Scientist: The target is a YCII-related domain-containing protein from Actinomycetota, with this sequence: MSSVIEYTMHVKPGQYEIVMEAYVDFADRFGESNPTEDLILVTGDPTAGVIRGIGVFTSGDEALDVVSAGMFVDFRDSVADLLAELPVRVDLDLVHVFVK

The starting nanobody, numbered sequentially along its chain, is: EVQLQASGGGFVQPGGSLRLSCAASGYTISGRSMGWFRQAPGKEREFVSAIGGRLGGLTYYADSVKGRFTISRDNSKNTVYLQMNSLRAEDTATYYCAPLKFFAPDTKASSIDYWGQGTQVTVSS

A model of the two together, with the target as the first chain:
Amino acid sequence: MSSVIEYTMHVKPGQYEIVMEAYVDFADRFGESNPTEDLILVTGDPTAGVIRGIGVFTSGDEALDVVSAGMFVDFRDSVADLLAELPVRVDLDLVHVFVK
Amino acid sequence: EVQLQASGGGFVQPGGSLRLSCAASGYTISGRSMGWFRQAPGKEREFVSAIGGRLGGLTYYADSVKGRFTISRDNSKNTVYLQMNSLRAEDTATYYCAPLKFFAPDTKASSIDYWGQGTQVTVSS
Repeated sequence: MSSVIEYTMHVKPGQYEIVMEAYVDFADRFGESNPTEDLILVTGDPTAGVIRGIGVFTSGDEALDVVSAGMFVDFRDSVADLLAELPVRVDLDLVHVFVK
Repeated sequence: EVQLQASGGGFVQPGGSLRLSCAASGYTISGRSMGWFRQAPGKEREFVSAIGGRLGGLTYYADSVKGRFTISRDNSKNTVYLQMNSLRAEDTATYYCAPLKFFAPDTKASSIDYWGQGTQVTVSS
């Protein structure tokens, strides 16, 4: 059953481009190392200072977390001081996708 | 097999310039973040500069080299460069390039999976 992880970061003023560059780089590397991630969307609102990743996974995330945990921790630690608040992870069911 | 070959070091007087090159083989740098590090005698290897592989190639520099060094890349030659201007005695070190897991300010040397051969830069009067 497919699932979705939303990961939201609120960046400090002036740090949006650094964190976005780091996150896009991480997202690609994470996806390359994790065969259960089918799709990643990275969105940003530079005015609000919000960066969000929306990952779609083929199955539950327990095996995923073990394989990729070190890489995620490295990323989280590398940008921690650039965020205005703790990042938020939300786990969701994938209900519907339409692609034209 | 991944290989990273740094070159272009040498002897230079204070105030001089050098351009370092890092040619990669077995590893495609396009789309990947790359960094320069250095190690002076008796010191730990330290971050010098990074260049992103996504979103237009954002650059970042350690405070000690900011304004004097410029990192760049030529993806068609699979090569990263470090232009070093206004060199000082404290820039004397072996310089290394490395692929980064992702773009980050002040990347720790301990997080690097691959180290190529370094090139010696010696700045003396």

Colleague: Every structure and every judgment about binding here is a prediction, with no measurement behind it.

Scientist: The first trial is R32Y/G56Y. What do the original residues touch?

Colleague: R32, in CDR1, forms a salt bridge with the target's E32 but sits near the like charge of its R29. G56, in CDR2, has no steady contact. The variant ranks far higher and becomes the working design. Y32 packs against R29, while Y56 lies against the target's E17, M20 and E21 and makes a backbone hydrogen bond to E21. Relieving a repulsion and covering more surface could both help, though their shares can't be separated.

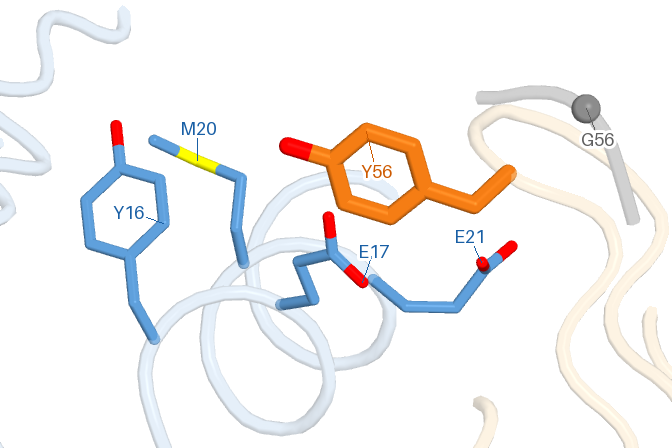
G56Y beside the target's E17, M20 and E21, with the old side chain in gray, the new one in orange and target residues in blue. In every panel, a dashed line is a polar contact in that particular model; the description keeps to bonds found in a majority of the models.

Scientist: What about L55I, next door in CDR2?

Colleague: L55 rests on the target's M20, E21 and V24, with a backbone hydrogen bond to E21. The ranking is about the same, so the working design keeps leucine. Isoleucine retains the hydrogen bond and the V24 contact but no longer packs on M20 or E21, which suggests some latitude in hydrophobic shape here.

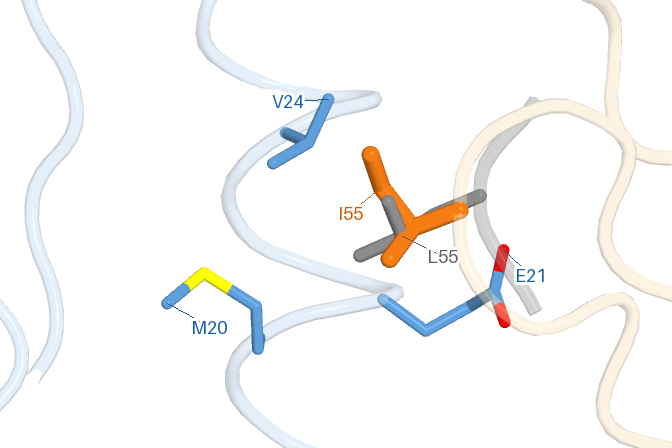
L55I with the target's M20, E21 and V24.

Scientist: How does G52K/F102V fare?

Colleague: G52, in CDR2, only grazes the target's E21. F102, in CDR3, nestles among the target's D25, F26, D74, F75 and S78. By the model, this variant is far less likely to bind, and it has no reliable pose. Lysine may crowd a tight spot, and valine may be too small to replace the ring. Either could be responsible.

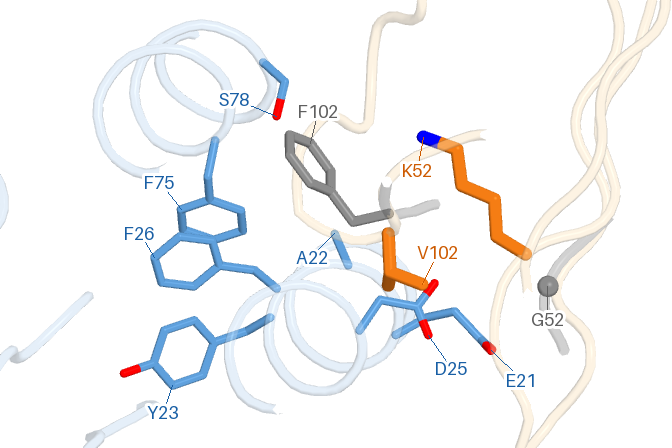
G52K/F102V laid onto the earlier design's pose, with target residues including E21, F26 and F75.

Scientist: And S33Y/Y56N?

Colleague: S33, in CDR1, hydrogen-bonds to the target's D25, and Y56 covers its E17, M20 and E21. The pair ranks far lower, and the model cannot place the nanobody with confidence. Tyrosine might not fit where serine sat, while asparagine offers much less packing surface than the ring at 56.

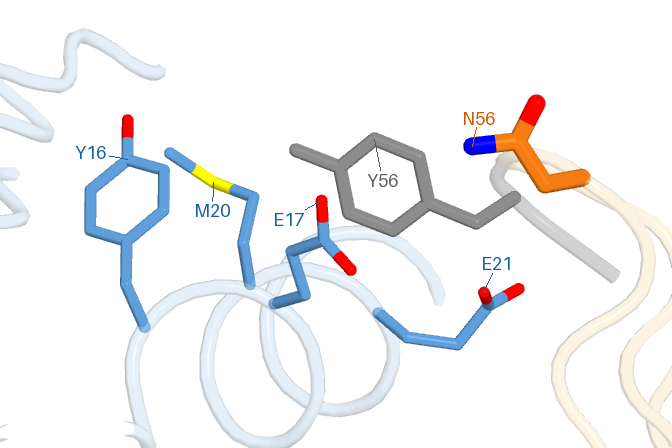
Y56N laid onto the earlier design's pose, near the target's E17, M20 and E21.

Scientist: What happens with F102N alone?

Colleague: That replaces the ring lying against the target's F26, F75 and their neighbors, and the design ranks lower. N102 hydrogen-bonds to the target's R29, but of the old packing partners only S78 remains. The binder's R54 also gains a salt bridge to the target's E32. Those polar gains apparently don't repay the lost aromatic packing.

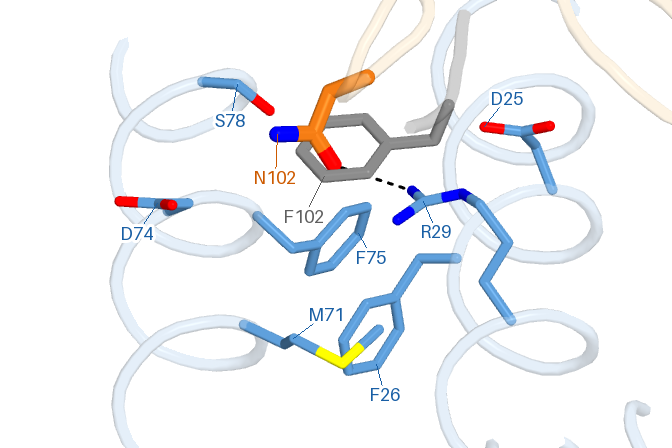
F102N with target residues including F26, R29, F75 and S78.

Scientist: Next is Y32F/G57S.

Colleague: Y32 leans on the target's R29, and G57, in CDR2, makes a backbone hydrogen bond to its E21. The model rates this variant less likely to bind. F32 and S57 preserve both interactions, so the contacts don't explain the drop, and neither mutation can be singled out.

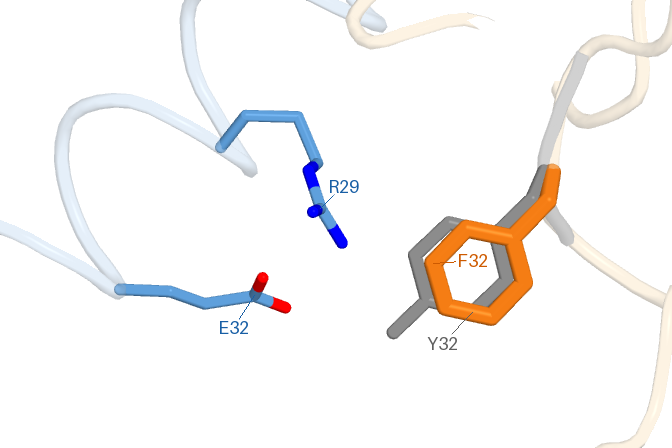
Y32F beside the target's R29 and E32.

Scientist: What about G52K/F102R?

Colleague: Again, G52 just brushes the target's E21, and F102 occupies the patch around its F26 and F75. This ranks far below the working design, with no dependable pose. The target's acidic residues might seem to invite positive charges, but lysine needs room, and arginine is probably a poor substitute for a hydrophobic ring.

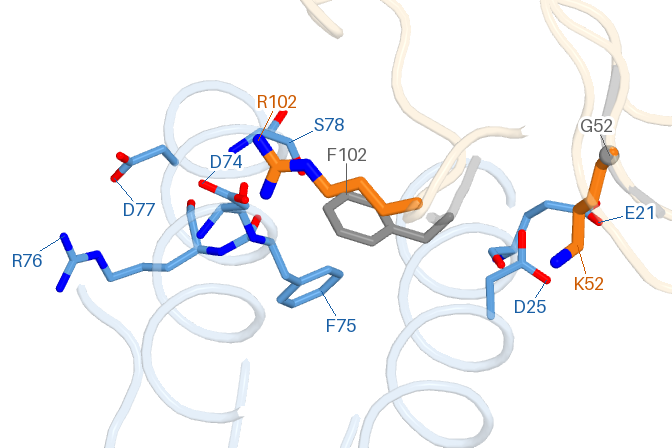
G52K/F102R laid onto the earlier design's pose, with target residues including E21, D25, D74 and F75.

Scientist: How does Y56L compare?

Colleague: Y56 spans the target's E17, M20 and E21. With leucine there, the design ranks lower. L56 keeps the E17 contact and the backbone hydrogen bond to E21, but stops packing against M20 and E21. Being hydrophobic seems insufficient, and the reach and flat face of tyrosine probably matter.

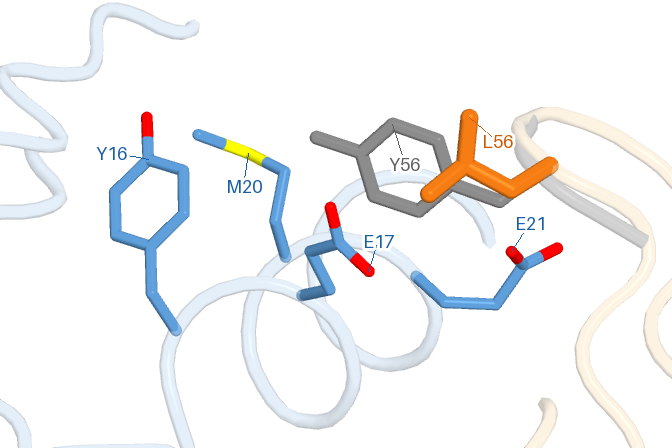
Y56L with the target's E17, M20 and E21.

Scientist: And the combination Y32D/Y56L?

Colleague: That replaces both the ring on the target's R29 and the ring across E17, M20 and E21. It too ranks below the working design. Although aspartate could in principle pair with R29, D32 finds no steady partner, and the binder's G31 loses its backbone hydrogen bond to R29. L56 shows the same reduced packing as before. Since Y56L alone already lowers the ranking, the cost of Y32D is uncertain.

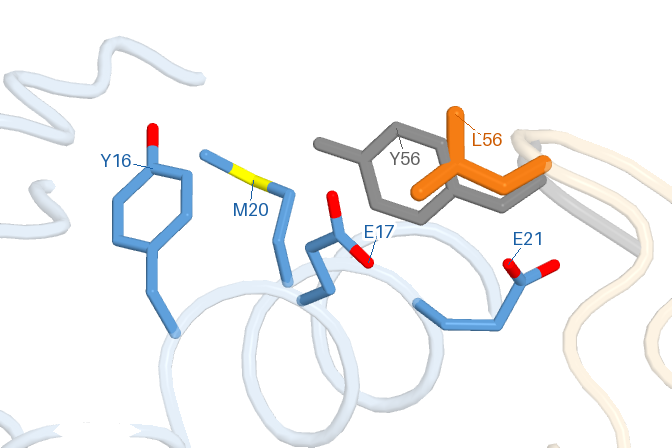
Y56L, from the Y32D/Y56L variant, near the target's E17, M20 and E21.

Scientist: Back in CDR3, what does F103T do?

Colleague: F103 packs against the target's E21 and makes a backbone hydrogen bond to its D25. The mutant ranks higher and becomes the working design. T103 itself only skims the target's A22. Elsewhere, though, the binder's Y32 gains a hydrogen bond to the target's E32, and the binder's K101 now packs against R29 and M71. Removing a bulky ring may let the loops settle more closely.

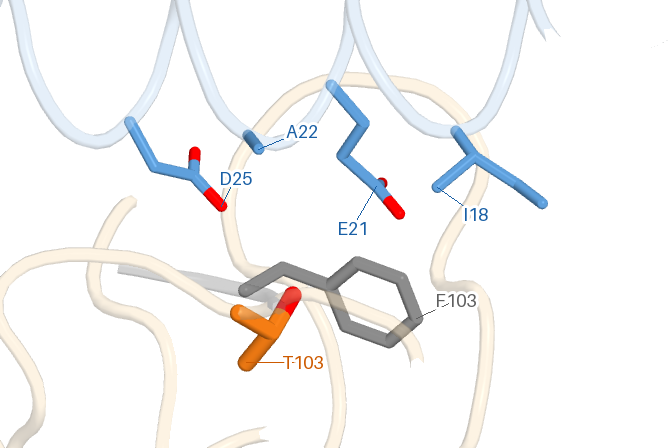
F103T among the target's I18, E21, A22 and D25.

Scientist: From there, how about S33A/G57Y?

Colleague: S33 has its hydrogen bond to the target's D25, and G57 its backbone bond to E21. Together the mutations make binding more likely, by the model, and both join the working design. A33 hardly reaches D25, and Y57 simply keeps the backbone bond. The binder's R54 no longer sits close to the like charge of the target's R29, which may help. Otherwise the contacts offer little explanation, and neither mutation can take the credit alone.

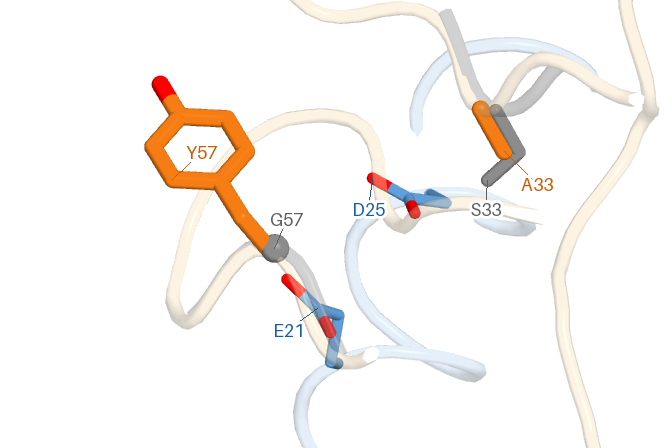
S33A/G57Y with the target's E21 and D25.

Scientist: What comes of D106S/I112V?

Colleague: Both residues are in CDR3, and neither has a steady target contact. The variant ranks far lower. The new residues make no steady contact either, but others change. The binder's L55 loses packing on the target's E21, Y56 loses M20, and G31 loses its bond to R29, although R54 and L100 each gain a contact. An indirect effect through loop shape is plausible.

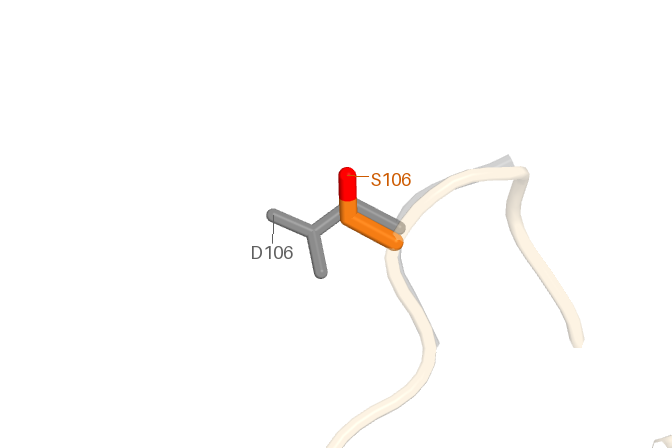
D106S, from the D106S/I112V variant, with no target residue close enough to draw.

Scientist: And D106S/S111G?

Colleague: D106 makes no steady contact, and S111, also in CDR3, only grazes the target's D74. Binding is far less likely, by the model. Neither new residue holds onto the target, and the nanobody shifts. Backbone hydrogen bonds disappear from the binder's G53, L55 and K101 to the target's D25, E21 and F26, respectively. Glycine may make the loop too flexible, though this pair can't establish that.

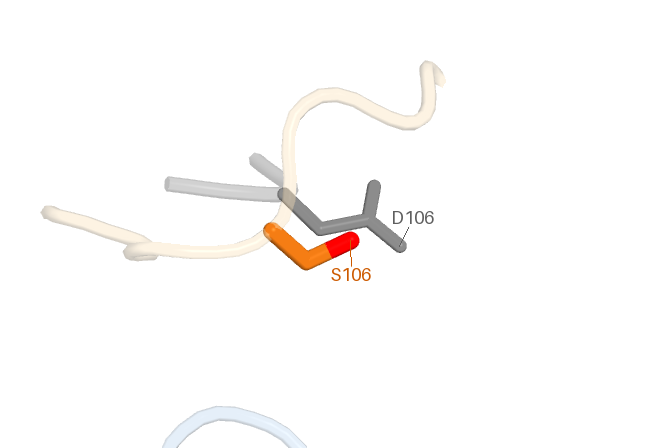
D106S, from the D106S/S111G variant, with no target residue within drawing range.

Scientist: What does D106S do by itself?

Colleague: It removes a charge that has no regular partner on the target. The ranking is essentially unchanged, and the working design keeps D106. Serine finds no steady contact either. That points to I112V and S111G, alone or in combination with D106S, as the source of the two preceding drops.

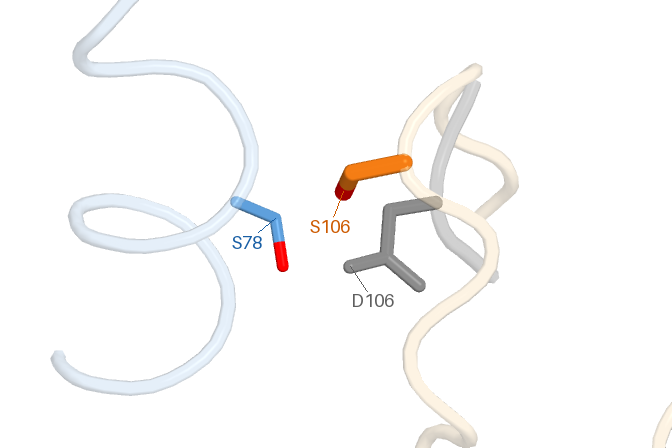
D106S near the target's S78.

Scientist: Then D106S/T107I?

Colleague: T107, like its CDR3 neighbor D106, has no lasting contact with the target. This pair ranks about level with the working design and isn't carried forward. Neither new side chain engages the target. The binder's P105 loses its packing on the target's I18, and R54 again sits near R29, at no evident cost. These two positions seem fairly tolerant.

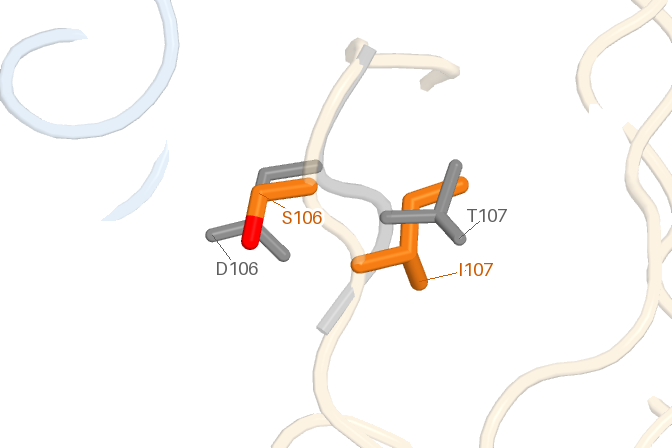
D106S/T107I, with no target residue near enough to show.

Scientist: How about S111G on its own?

Colleague: S111 has just that faint contact with the target's D74. The mutant ranks far lower, and no trustworthy pose emerges. So this mutation is enough to do the damage without D106S. Such a slight contact hardly explains it, and my inference is that serine helps hold CDR3 in shape.

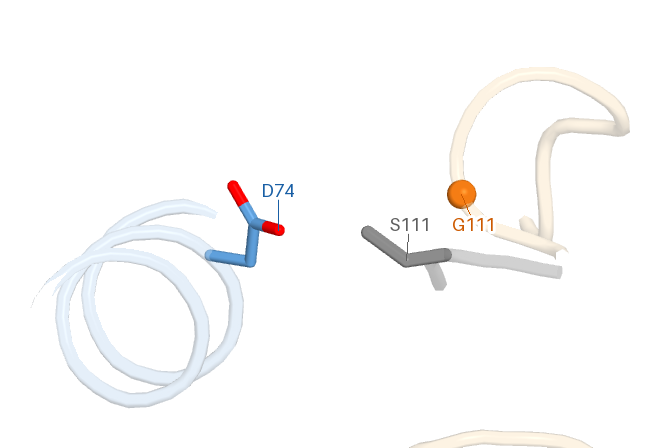
S111G laid onto the earlier design's pose, beside the target's D74.

Scientist: What happens with G52N/L55R?

Colleague: G52 now lightly touches the target's E21 and D25, while L55 packs on M20, E21 and V24. The model finds the variant far less likely to bind and settles on no convincing pose. Asparagine may crowd position 52, and arginine puts a charge against a partly hydrophobic surface. Every replacement of G52 so far comes with another mutation, so a need for glycine is plausible but unproven.

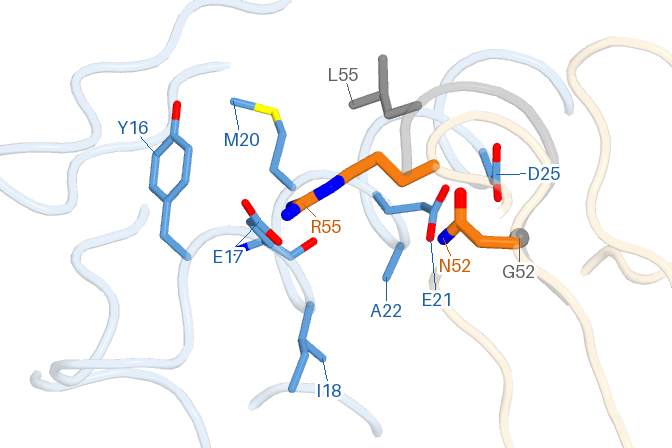
G52N/L55R laid onto the earlier design's pose, with target residues including M20, E21 and D25.

Scientist: And Y56E/F102I?

Colleague: Y56 covers the target's E17, M20 and E21, and F102 now sits among its A22, F26, D74, F75 and S78. The ranking falls far below the working design's, with no reliable placement. Glutamate at 56 would face two acidic residues, and isoleucine may fill the space at 102 less well than a ring. Their separate effects are unknown.

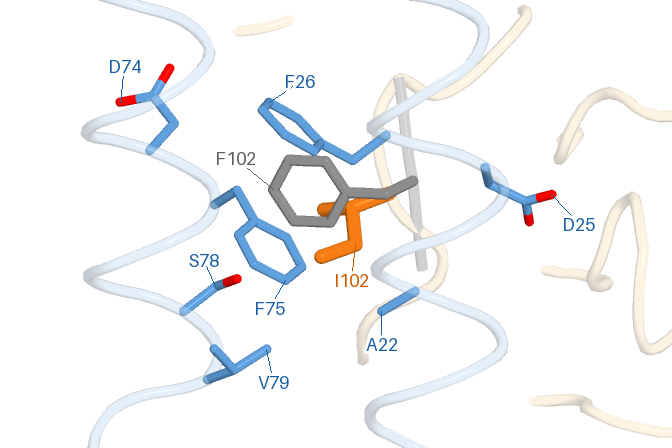
F102I laid onto the earlier design's pose, with target residues including A22, F26, F75 and S78.

Scientist: Which design comes out best overall?

Colleague: The one carrying R32Y/S33A/G56Y/G57Y/F103T. It ranks far higher than the starting nanobody, and its interface is predicted with confidence. Its sequence is: EVQLQASGGGFVQPGGSLRLSCAASGYTISGYAMGWFRQAPGKEREFVSAIGGRLYYLTYYADSVKGRFTISRDNSKNTVYLQMNSLRAEDTATYYCAPLKFTAPDTKASSIDYWGQGTQVTVSS

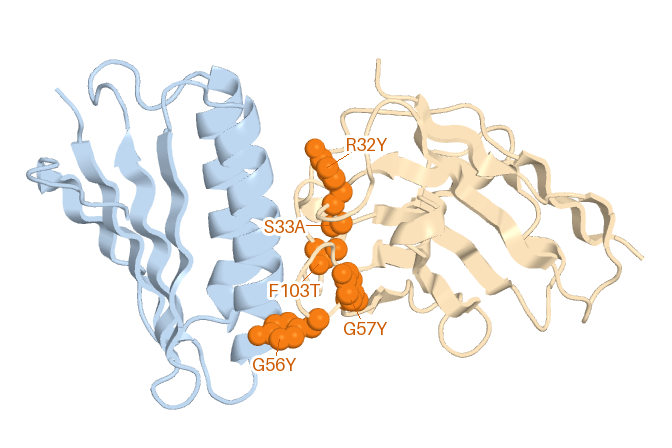
The final complex, with the target in pale blue, the binder in pale orange and side chains that differ from the start as orange spheres.

Scientist: So what does this target want from a binder?

Colleague: The predictions favor broad packing against a helical surface that mixes acidic and hydrophobic residues. Single mutations support two aromatic anchors in the binder: Y56 across the target's E17, M20 and E21, and F102 against its F26 and F75. Around them, L55, L58 and P105 supply hydrophobic packing, with isoleucine tolerated at 55. R54 pairs with the target's D28, and Y32 lies on R29 while hydrogen-bonding to E32. Backbone hydrogen bonds from binder residues 55 through 58 converge on the target's E21, and those from G31, G53 and K101 reach R29, D25 and F26.

The model prefers threonine to phenylalanine at binder position 103, and favors A33 and Y57 as a pair. It disfavors trading either anchor for a smaller or polar residue, and putting glycine at 111. Enlarging G52 or shortening I112 also looks risky, though neither appears alone. Positions 106 and 107 show some freedom, but a residue with little target contact is not automatically safe to change.